Mutations in a nanobody against an actinomycete thioesterase

Target, a thioesterase from Actinomycetes: MARHTYRCPLRWADMDAYGHVNNVAFLRYLEEARIDFMFRLAPGEGDASFKGGSVVARHEIDYRHQLKHRHSPVDIDLWVTKIRAASAVLAYEVKDDDLVYARASTVIVPFDFKANRPRRLTDEETAFLEKYREDEA

Starting nanobody, numbered sequentially like the target: QVQLQESGGGLVQAGGSLRLSCKASGITSRIFEVTWYRQAPGKERELVALIMAGFPGITVDSVKGRFTISRDNVQNTVYLEMNNLKPEDTAVYYCNADLWISDRDYWGQGTQVTVSS

Folding the sequences together gives this model.
Amino acid sequence: MARHTYRCPLRWADMDAYGHVNNVAFLRYLEEARIDFMFRLAPGEGDASFKGGSVVARHEIDYRHQLKHRHSPVDIDLWVTKIRAASAVLAYEVKDDDLVYARASTVIVPFDFKANRPRRLTDEETAFLEKYREDEA
Amino acid sequence: QVQLQESGGGLVQAGGSLRLSCKASGITSRIFEVTWYRQAPGKERELVALIMAGFPGITVDSVKGRFTISRDNVQNTVYLEMNNLKPEDTAVYYCNADLWISDRDYWGQGTQVTVSS
């Protein structure tokens, strides 16, 4: 099983007026998990890598249970569901051991900011993403 | 139900031009990714060009400067404009659509492009 788990701290300031993590804050939590995955774990350096930049083309998020502030982190599992020539889809679960707070997906597009257009994934990037792909059948 | 229909293939002399179309029907959203592939006899399918909603299209190096991919959001159609065609461009050309909101991608039936020398 090749899921990346990010332990995400909760911030008191993320609570809405009703005492729960604001829906927008969930996207910031997903971003922290995604950056850890793409910058710390993923291979490559410089402009021809994820560190050179990417853009988010689409998010989907289902809010399944309300998350209240606490001092212990929440777990974010992250894996890959699609790999295409110039895009990939990351999937997430924001969870505790026995409760899923949100499920989400993100379409990422490696991007060449100098040319102002998408770039293709490298073979090394593709191989990295394949390690976290859930298509075991 | 999403369906893709390619058109615009045919026989052309080297140096000529063709415009392929990939028309999608049954789409309830304008956000999607369209990719053109080609497959010559006895060869593996290869990427030619792609375009994603909200981004400029890209082409592979072997056709850079000769092919242009574009989309018409009103007609819900993606075009592959092919200029200065060479015999090595001879292949069946396929479009593929991925809507990002579905687990599926969708393929057209293909259109034959034949470039005579």
């Amino acid at each position: 099983m090749a899921r990346h788990t990010y332990r995400c701290p909760l911030r008191w300031a993320d609570m809405d007026a009703y005492g729960h993590v604001n829906n927008v804050a969930f996207l910031r939590y997903l971003e922290e998990a995604r950056i850890d995955f793409m910058f710390r774990l993923a291979p490559g350096e410089g402009d021809a890598s994820f560190k050179g930049g990417s853009v988010v083309a689409r998010h989907e998020i289902d809010y399944r249970h309300q998350l209240k502030h606490r001092h212990s982190p929440v777990d974010i599992d992250l894996w890959v569901t699609k790999i295409r020539a110039a895009s990939a889809v990351l999937a997430y679960e924001v969870k505790d051991d026995d409760l899923v707070y949100a499920r989400a997906s993100t379409v990422i597009v490696p991007f060449d900011f100098k040319a102002n257009r998408p770039r293709r994934l490298t073979d090394e990037e593709t191989a990295f993403l394949e390690k976290y792909r859930e298509d075991e059948a | 139900q999403v369906q893709l229909q390619e058109s615009g293939g045919g026989l052309v002399q080297a140096g000529g031009s063709l415009r392929l179309s990939c028309k999608a029907s049954g789409i309830t959203s304008r956000i999607f990714e369209v990719t053109w592939y080609r497959q010559a006899p006895g060869k593996e399918r290869e990427l030619v060009a792609l375009i994603m909603a909200g981004f400029p299209g890209i082409t592979v190096d072997s056709v850079k400067g000769r092919f242009t991919i574009s989309r018409d959001n009103v007609q819900n159609t993606v075009y592959l404009e092919m200029n200065n065609l060479k015999p090595e461009d001879t292949a069946v050309y396929y479009c593929n659509a991925d809507l990002w909101i579905s687990d599926r991608d969708y393929w057209g039936q293909g259109t034959q492009v034949t470039v005579s020398s």

Every structure and every effect on binding described here was predicted by computer, not measured.

The first mutant carried Arg30Ser in CDR1, where the arginine had no steady contact with the target. Predicted binding was essentially unchanged, and the starting design remained the running best. Serine found no partner either, so this side chain probably contributed little to the interface.

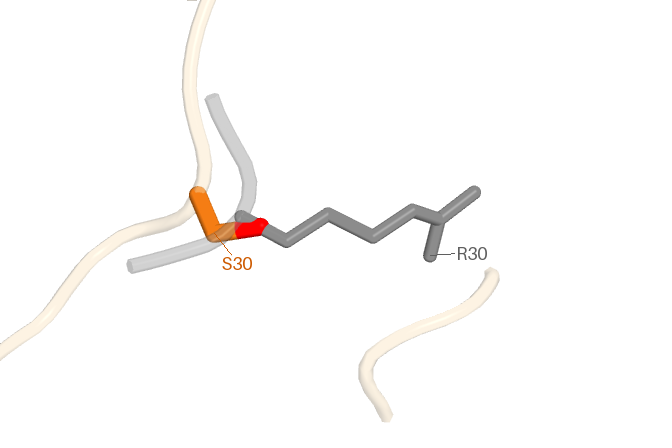
Arg30Ser, with the old side chain gray and the new one orange; target residues, blue in the close-ups, are too distant to be drawn here. Only one of the repeated predictions is pictured each time, with dashes for its possible hydrogen bonds; the discussion ignores those that don't recur across predictions.

Pro56Trp + Asn96His + Ile101His altered CDR2 and CDR3. Pro56 had rested against the target's Arg117, Asn96 had hydrogen-bonded to its Arg84, and Ile101 had lain against its Arg58. The result was a large predicted loss. The nanobody could not be placed reliably, leaving no new contacts to interpret and no way to single out one mutation.

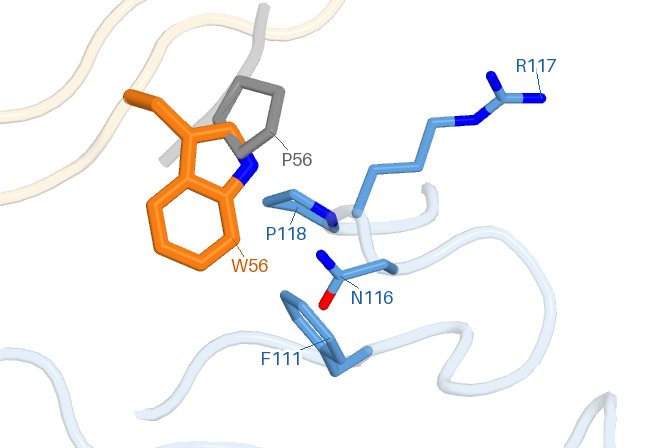
Pro56Trp beside target residues Phe111, Asn116, Arg117 and Pro118.

In Thr35Pro + Asp103Tyr + Asp105Ser, the CDR1 threonine had hydrogen-bonded to target Arg84, while the two CDR3 aspartates had only grazed target Lys82 and Arg84, respectively. Predicted binding was much weaker. Tyr103 reached the target's Glu60, Lys82, Val89 and Val107, and Ser105 hydrogen-bonded to Arg84, but Pro35 lost its predecessor's bond. Proline may have disturbed the nanobody's strand, and removing two negative charges near basic residues may have added to the cost.

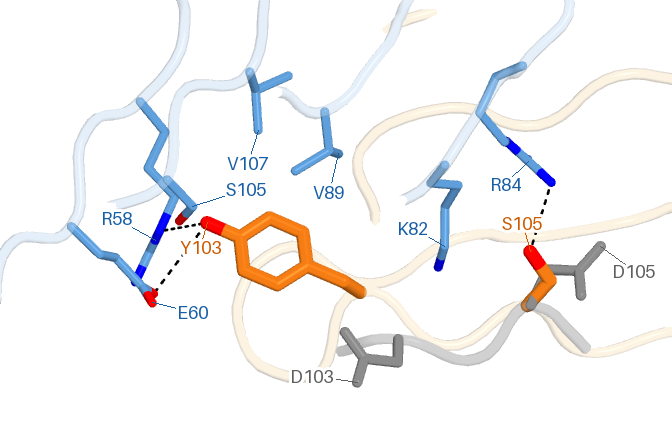
Asp103Tyr and Asp105Ser near target Glu60, Lys82, Arg84, Val89 and Val107, with the old binder laid onto the new pose.

Glu33Asp + Leu50Val + Phe55Ser shortened three side chains. In CDR1, Glu33 had formed a salt bridge with target Arg84 and a hydrogen bond with Ser87. In CDR2, Leu50 had touched target Ala86, and Phe55 had covered a nonpolar patch of Val55, Ala57, Val109, Phe111 and Pro118. The mutant came out far behind in the prediction, with no dependable pose. Plausibly, aspartate lacked reach and the smaller CDR2 residues left greasy surface uncovered.

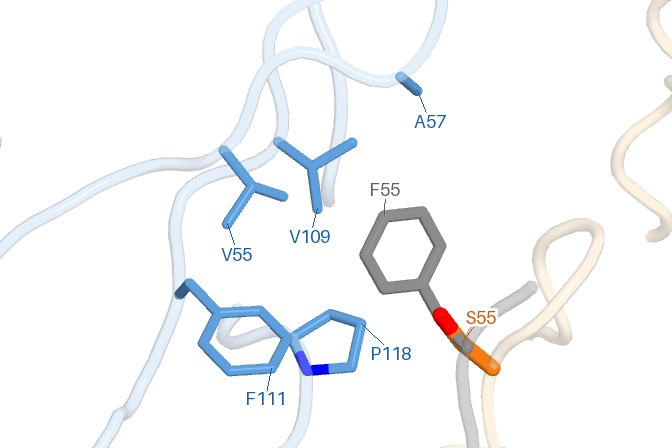
Phe55Ser over target Val55, Ala57, Val109, Phe111 and Pro118, with the mutant laid onto the earlier design's pose.

Glu33Asp + Leu50Ala + Asp98Ile revisited the partners of target Arg84 and Ala86, and also replaced a CDR3 aspartate that had formed salt bridges with target Lys82 and Arg84. Predicted binding was far weaker, and the pose was again uncertain. Isoleucine cannot pair with a positive charge, which may have mattered, although the other two mutations could equally have been responsible.

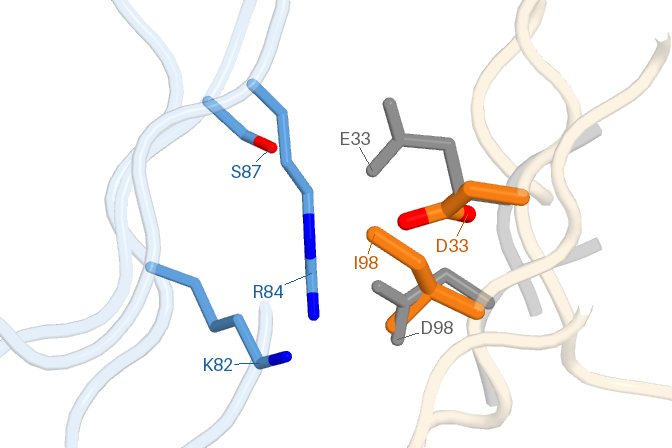
Asp98Ile and Glu33Asp near target Lys82, Arg84 and Ser87.

Ser102Thr + Asp103Pro changed two CDR3 neighbors. Ser102 had made a backbone hydrogen bond with target Lys82, which Asp103 had only brushed. The pair gave a predicted gain and became the running best. Thr102 kept the bond, Pro103 remained peripheral, and the nanobody's Trp100 gained a backbone bond to Lys82 while leaving target Arg58. Both new residues restrict backbone motion, so they may have steadied the loop.

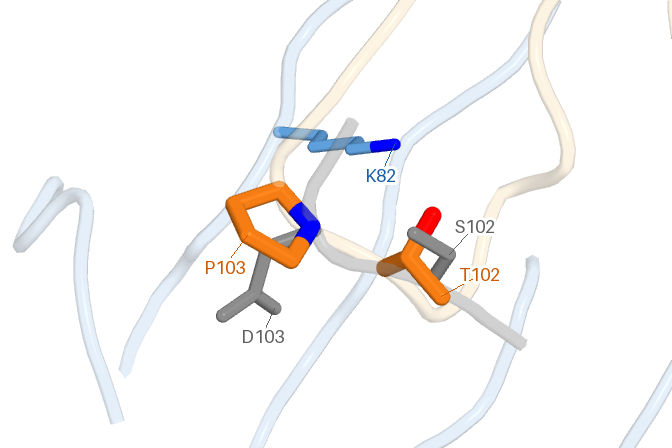
Asp103Pro and Ser102Thr beside target Lys82.

Pro56Asp + Arg104Lys + Asp105Tyr replaced the proline against target Arg117, a CDR3 arginine at the fringe of target Lys82, and an aspartate that by now formed a salt bridge with target Arg84. A large predicted loss followed. Asp56 scarcely met the target, Lys104 had no steady partner, and Tyr105 lay against Lys82 and Arg84 without charge pairing. The nanobody's Phe55 also left target Ala57 and Val109, suggesting that both polar and nonpolar contacts had suffered.

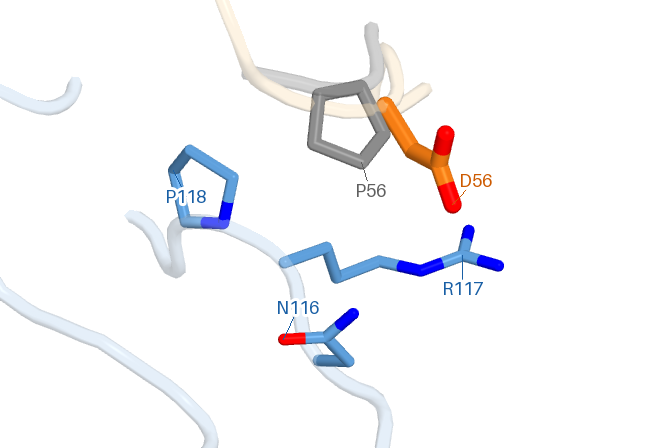
Pro56Asp near target Asn116, Arg117 and Pro118.

Thr35Trp + Ile58Trp + Trp100Asp involved all three loops. Thr35 had hydrogen-bonded to target Arg84, Ile58 had touched Arg117 and Pro118, and Trp100 had covered Ala57 and Val107 besides its backbone bond to Lys82. Predicted binding was weaker, and the pose shifted. Trp35 met target Ala86, Arg119 and Arg120, Trp58 bonded to the backbone of Ala115, and Asp100 paired with Lys82 and Arg84. The nanobody's Glu33 lost its bridge to Arg84, so the new contacts apparently came at the expense of existing ones.

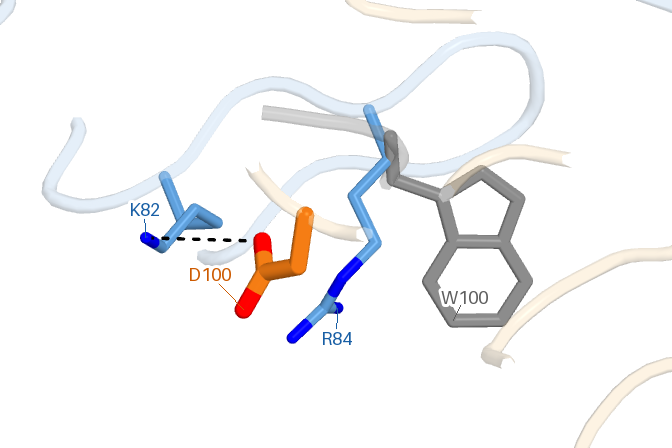
Trp100Asp with target Lys82 and Arg84, the old binder laid onto the new pose.

Asp98Glu + Trp100Tyr + Thr102Tyr altered three CDR3 residues that had all engaged target Lys82, the first through a salt bridge and the others through backbone bonds. In the prediction this mutant came out far behind. Glu98 bridged only to target Arg84, Tyr100 made a backbone bond to Arg58 in place of the tryptophan's contacts, and Tyr102 had no steady partner. Losing all three polar links to Lys82 was a likely cause.

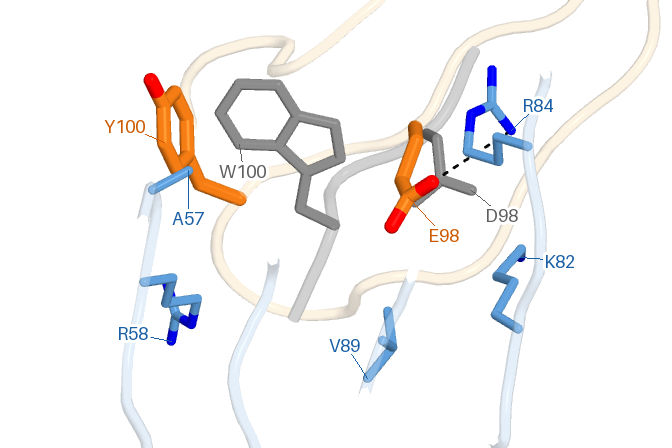
Trp100Tyr and Asp98Glu near target Ala57, Arg58, Lys82, Arg84 and Val89, with the old binder laid onto the new pose.

Ile101Phe enlarged a CDR3 residue that had rested on target Arg58 and Glu60. Predicted binding was much weaker. The ring kept those contacts and added Ser105 and Val107, but the nanobody's Trp100 lost its bond to target Lys82 and its Phe55 left target Ala57. In this background the ring may have displaced its neighbors, though the contacts did not clearly explain so large an effect.

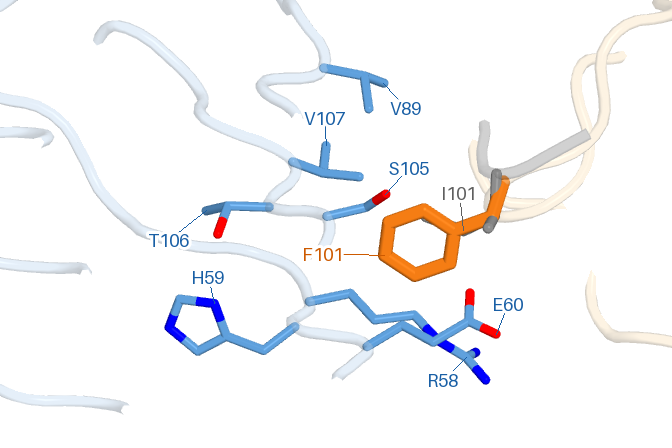
Ile101Phe against target Arg58, Glu60, Ser105 and Val107.

Phe55Met exchanged the ring on the target's nonpolar patch for a flexible hydrophobic chain. Predicted binding stayed about level, and the running best was retained. Methionine touched only target Val109 and Pro118, which suggested that covering this part of the patch could suffice and that an aromatic ring was not essential.

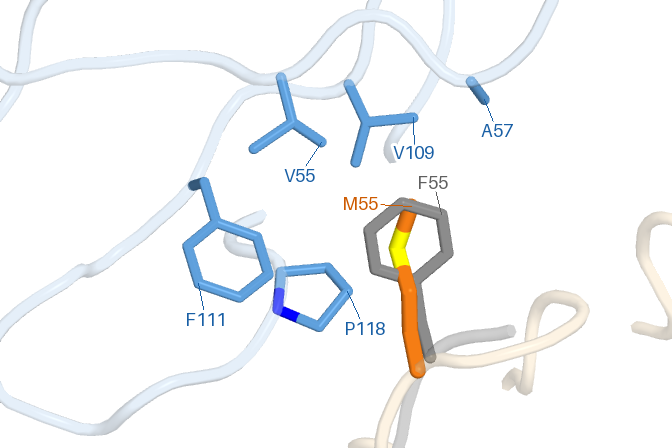
Phe55Met over target Val55, Ala57, Val109, Phe111 and Pro118.

Glu33Val + Leu50Ile + Asn96Leu replaced two polar partners of target Arg84 and the leucine on target Ala86. The predicted loss was large, and no trustworthy pose emerged. Neither valine nor leucine can accept hydrogen bonds through its side chain, so the arginine was probably left poorly satisfied, although the change at position 50 could also have contributed.

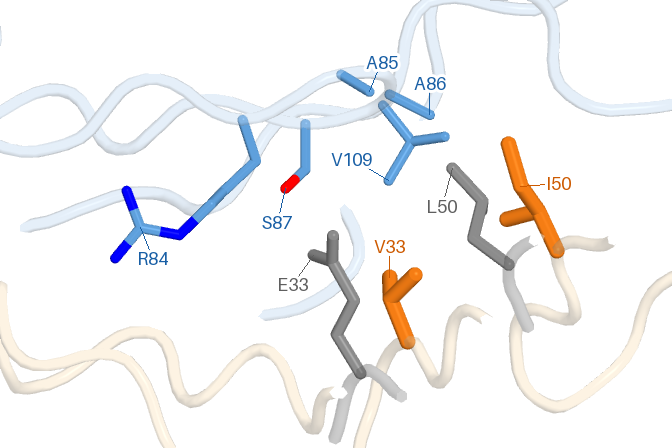
Leu50Ile and Glu33Val near target Arg84, Ala85, Ala86, Ser87 and Val109.

Pro103Gly replaced the CDR3 proline, which had made only glancing contact with target Lys82. The mutant came out behind in the prediction. Glycine added a backbone bond to Lys82, yet the nanobody's Phe32 left target Arg58 and its Phe55 left target Ala57 and Val109. The proline's value therefore seemed to lie in shaping the loop.

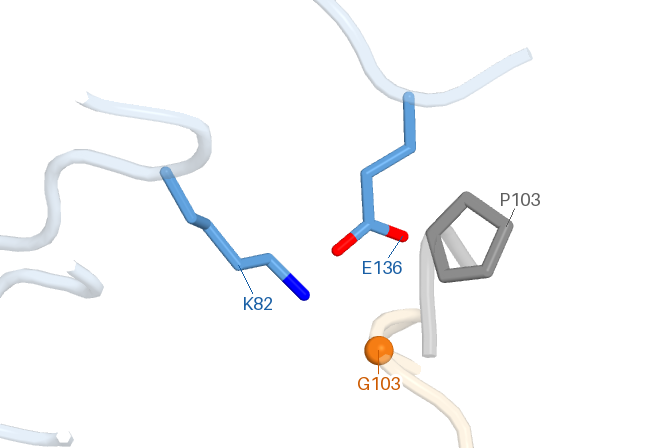
Pro103Gly with target Lys82 and Glu136.

Ile58Met + Trp100Gln + Ile101His changed the residues lying on target Arg117 and Pro118, on Ala57 and Val107, and on Arg58 and Glu60, respectively. Predicted binding was weaker. Met58 moved to target Arg120, Gln100 touched Arg58 and Val107 without the backbone bond to Lys82, and His101 hydrogen-bonded to Arg58 and Glu60. These exposed polar bonds, which compete with water, may not have repaid the lost hydrophobic packing.

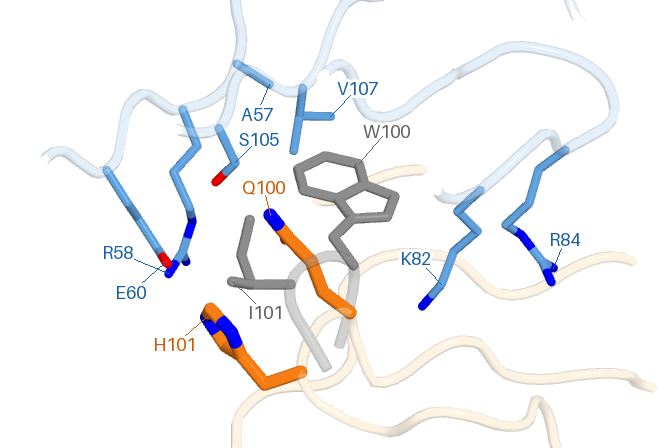
Trp100Gln and Ile101His near target Ala57, Arg58, Glu60, Lys82 and Val107.

Gly57Pro changed a CDR2 residue that had just skimmed target Arg117. Predicted binding was stronger, and this mutant became the running best. The proline itself hardly touched the target, but the nanobody's Pro56 gained target Pro118 and its Phe32 moved from target Arg58 onto Ala57 and Val107. Its Glu33 lost packing on Arg84 and the bond to Ser87. A stiffer CDR2 probably favored a slightly different seating.

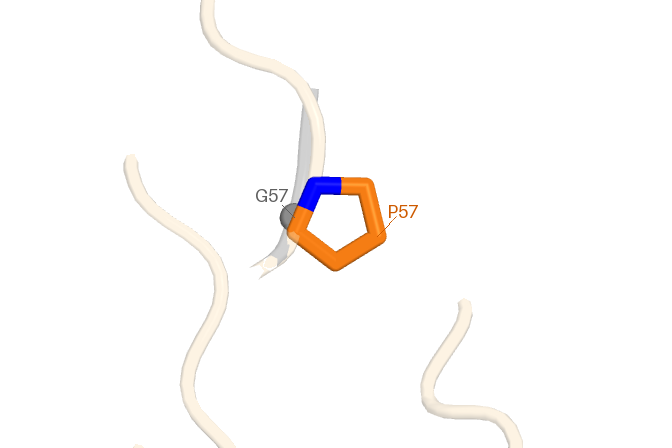
Gly57Pro, with no target residue near enough to be drawn.

Thr28Val + Ile101Phe + Thr102Ser combined a change at a CDR1 position lacking steady contacts with two in CDR3. Ile101 by now lay on target Glu60, Val89, Ser105 and Val107, and Thr102 had its backbone bond to Lys82. The mutant came out ahead in the prediction and became the running best. Val28 stayed clear of the target, Ser102 kept the bond, and Phe101 extended the isoleucine's footprint to target Arg58, His59 and Thr106. Since Ile101Phe alone had earlier brought a large predicted loss, the ring's effect appeared to depend on context. Pro57 or the smaller Ser102 may have helped it fit, but none of the three mutations could be credited separately.

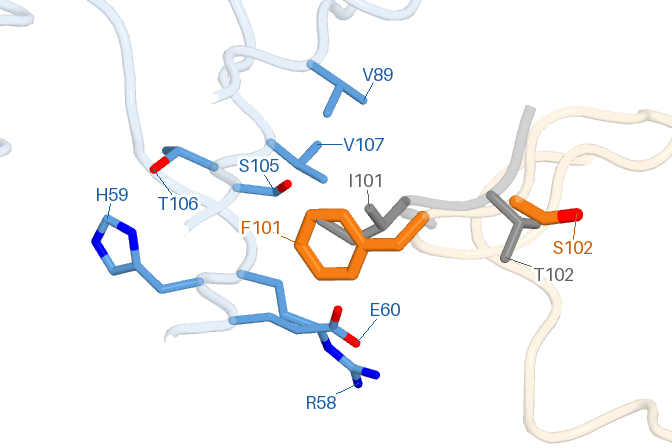
Ile101Phe and Thr102Ser beside target Arg58, His59, Glu60, Val89, Ser105, Thr106 and Val107.

This was the best design overall, with a confidently modelled interface and far stronger predicted binding than the start. It carried Thr28Val + Gly57Pro + Ile101Phe + Asp103Pro, position 102 having returned to serine.

Final nanobody: QVQLQESGGGLVQAGGSLRLSCKASGIVSRIFEVTWYRQAPGKERELVALIMAGFPPITVDSVKGRFTISRDNVQNTVYLEMNNLKPEDTAVYYCNADLWFSPRDYWGQGTQVTVSS

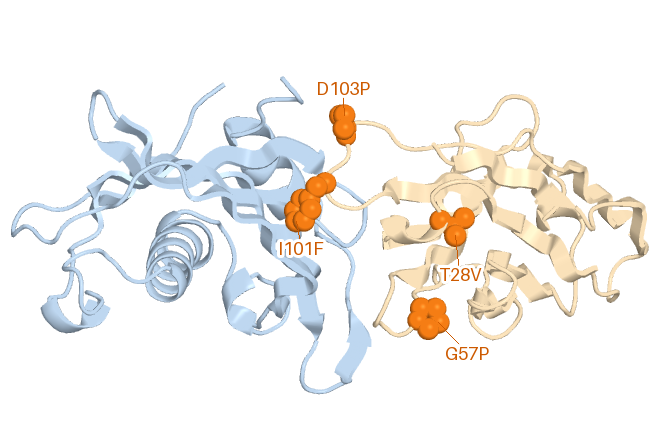
The final complex, with the target pale blue, the nanobody pale orange and the side chains that differ from the start as orange spheres.

The predictions favored a binder that met the target's Lys82 and Arg84 with acidic and polar groups: the nanobody's Glu33, Asp98 and Asp105 for salt bridges, Asn96 for a hydrogen bond, and backbone bonds from positions 99 and 102. The target's nonpolar surface around Ala57, Ala86, Val107, Val109 and Pro118 was best covered by hydrophobic residues at binder positions 32, 50, 52, 55, 58 and 100. Position 55 tolerated methionine, whereas phenylalanine at 101 was favored only in a suitable background. Prolines at 57 and 103 were preferred to glycine, probably for loop shape. The predictions argued against shortening or neutralizing the partners of Lys82 and Arg84, replacing Pro56 or Trp100, and adding contacts that unseated existing ones, though most of these warnings rested on mutations made in combination.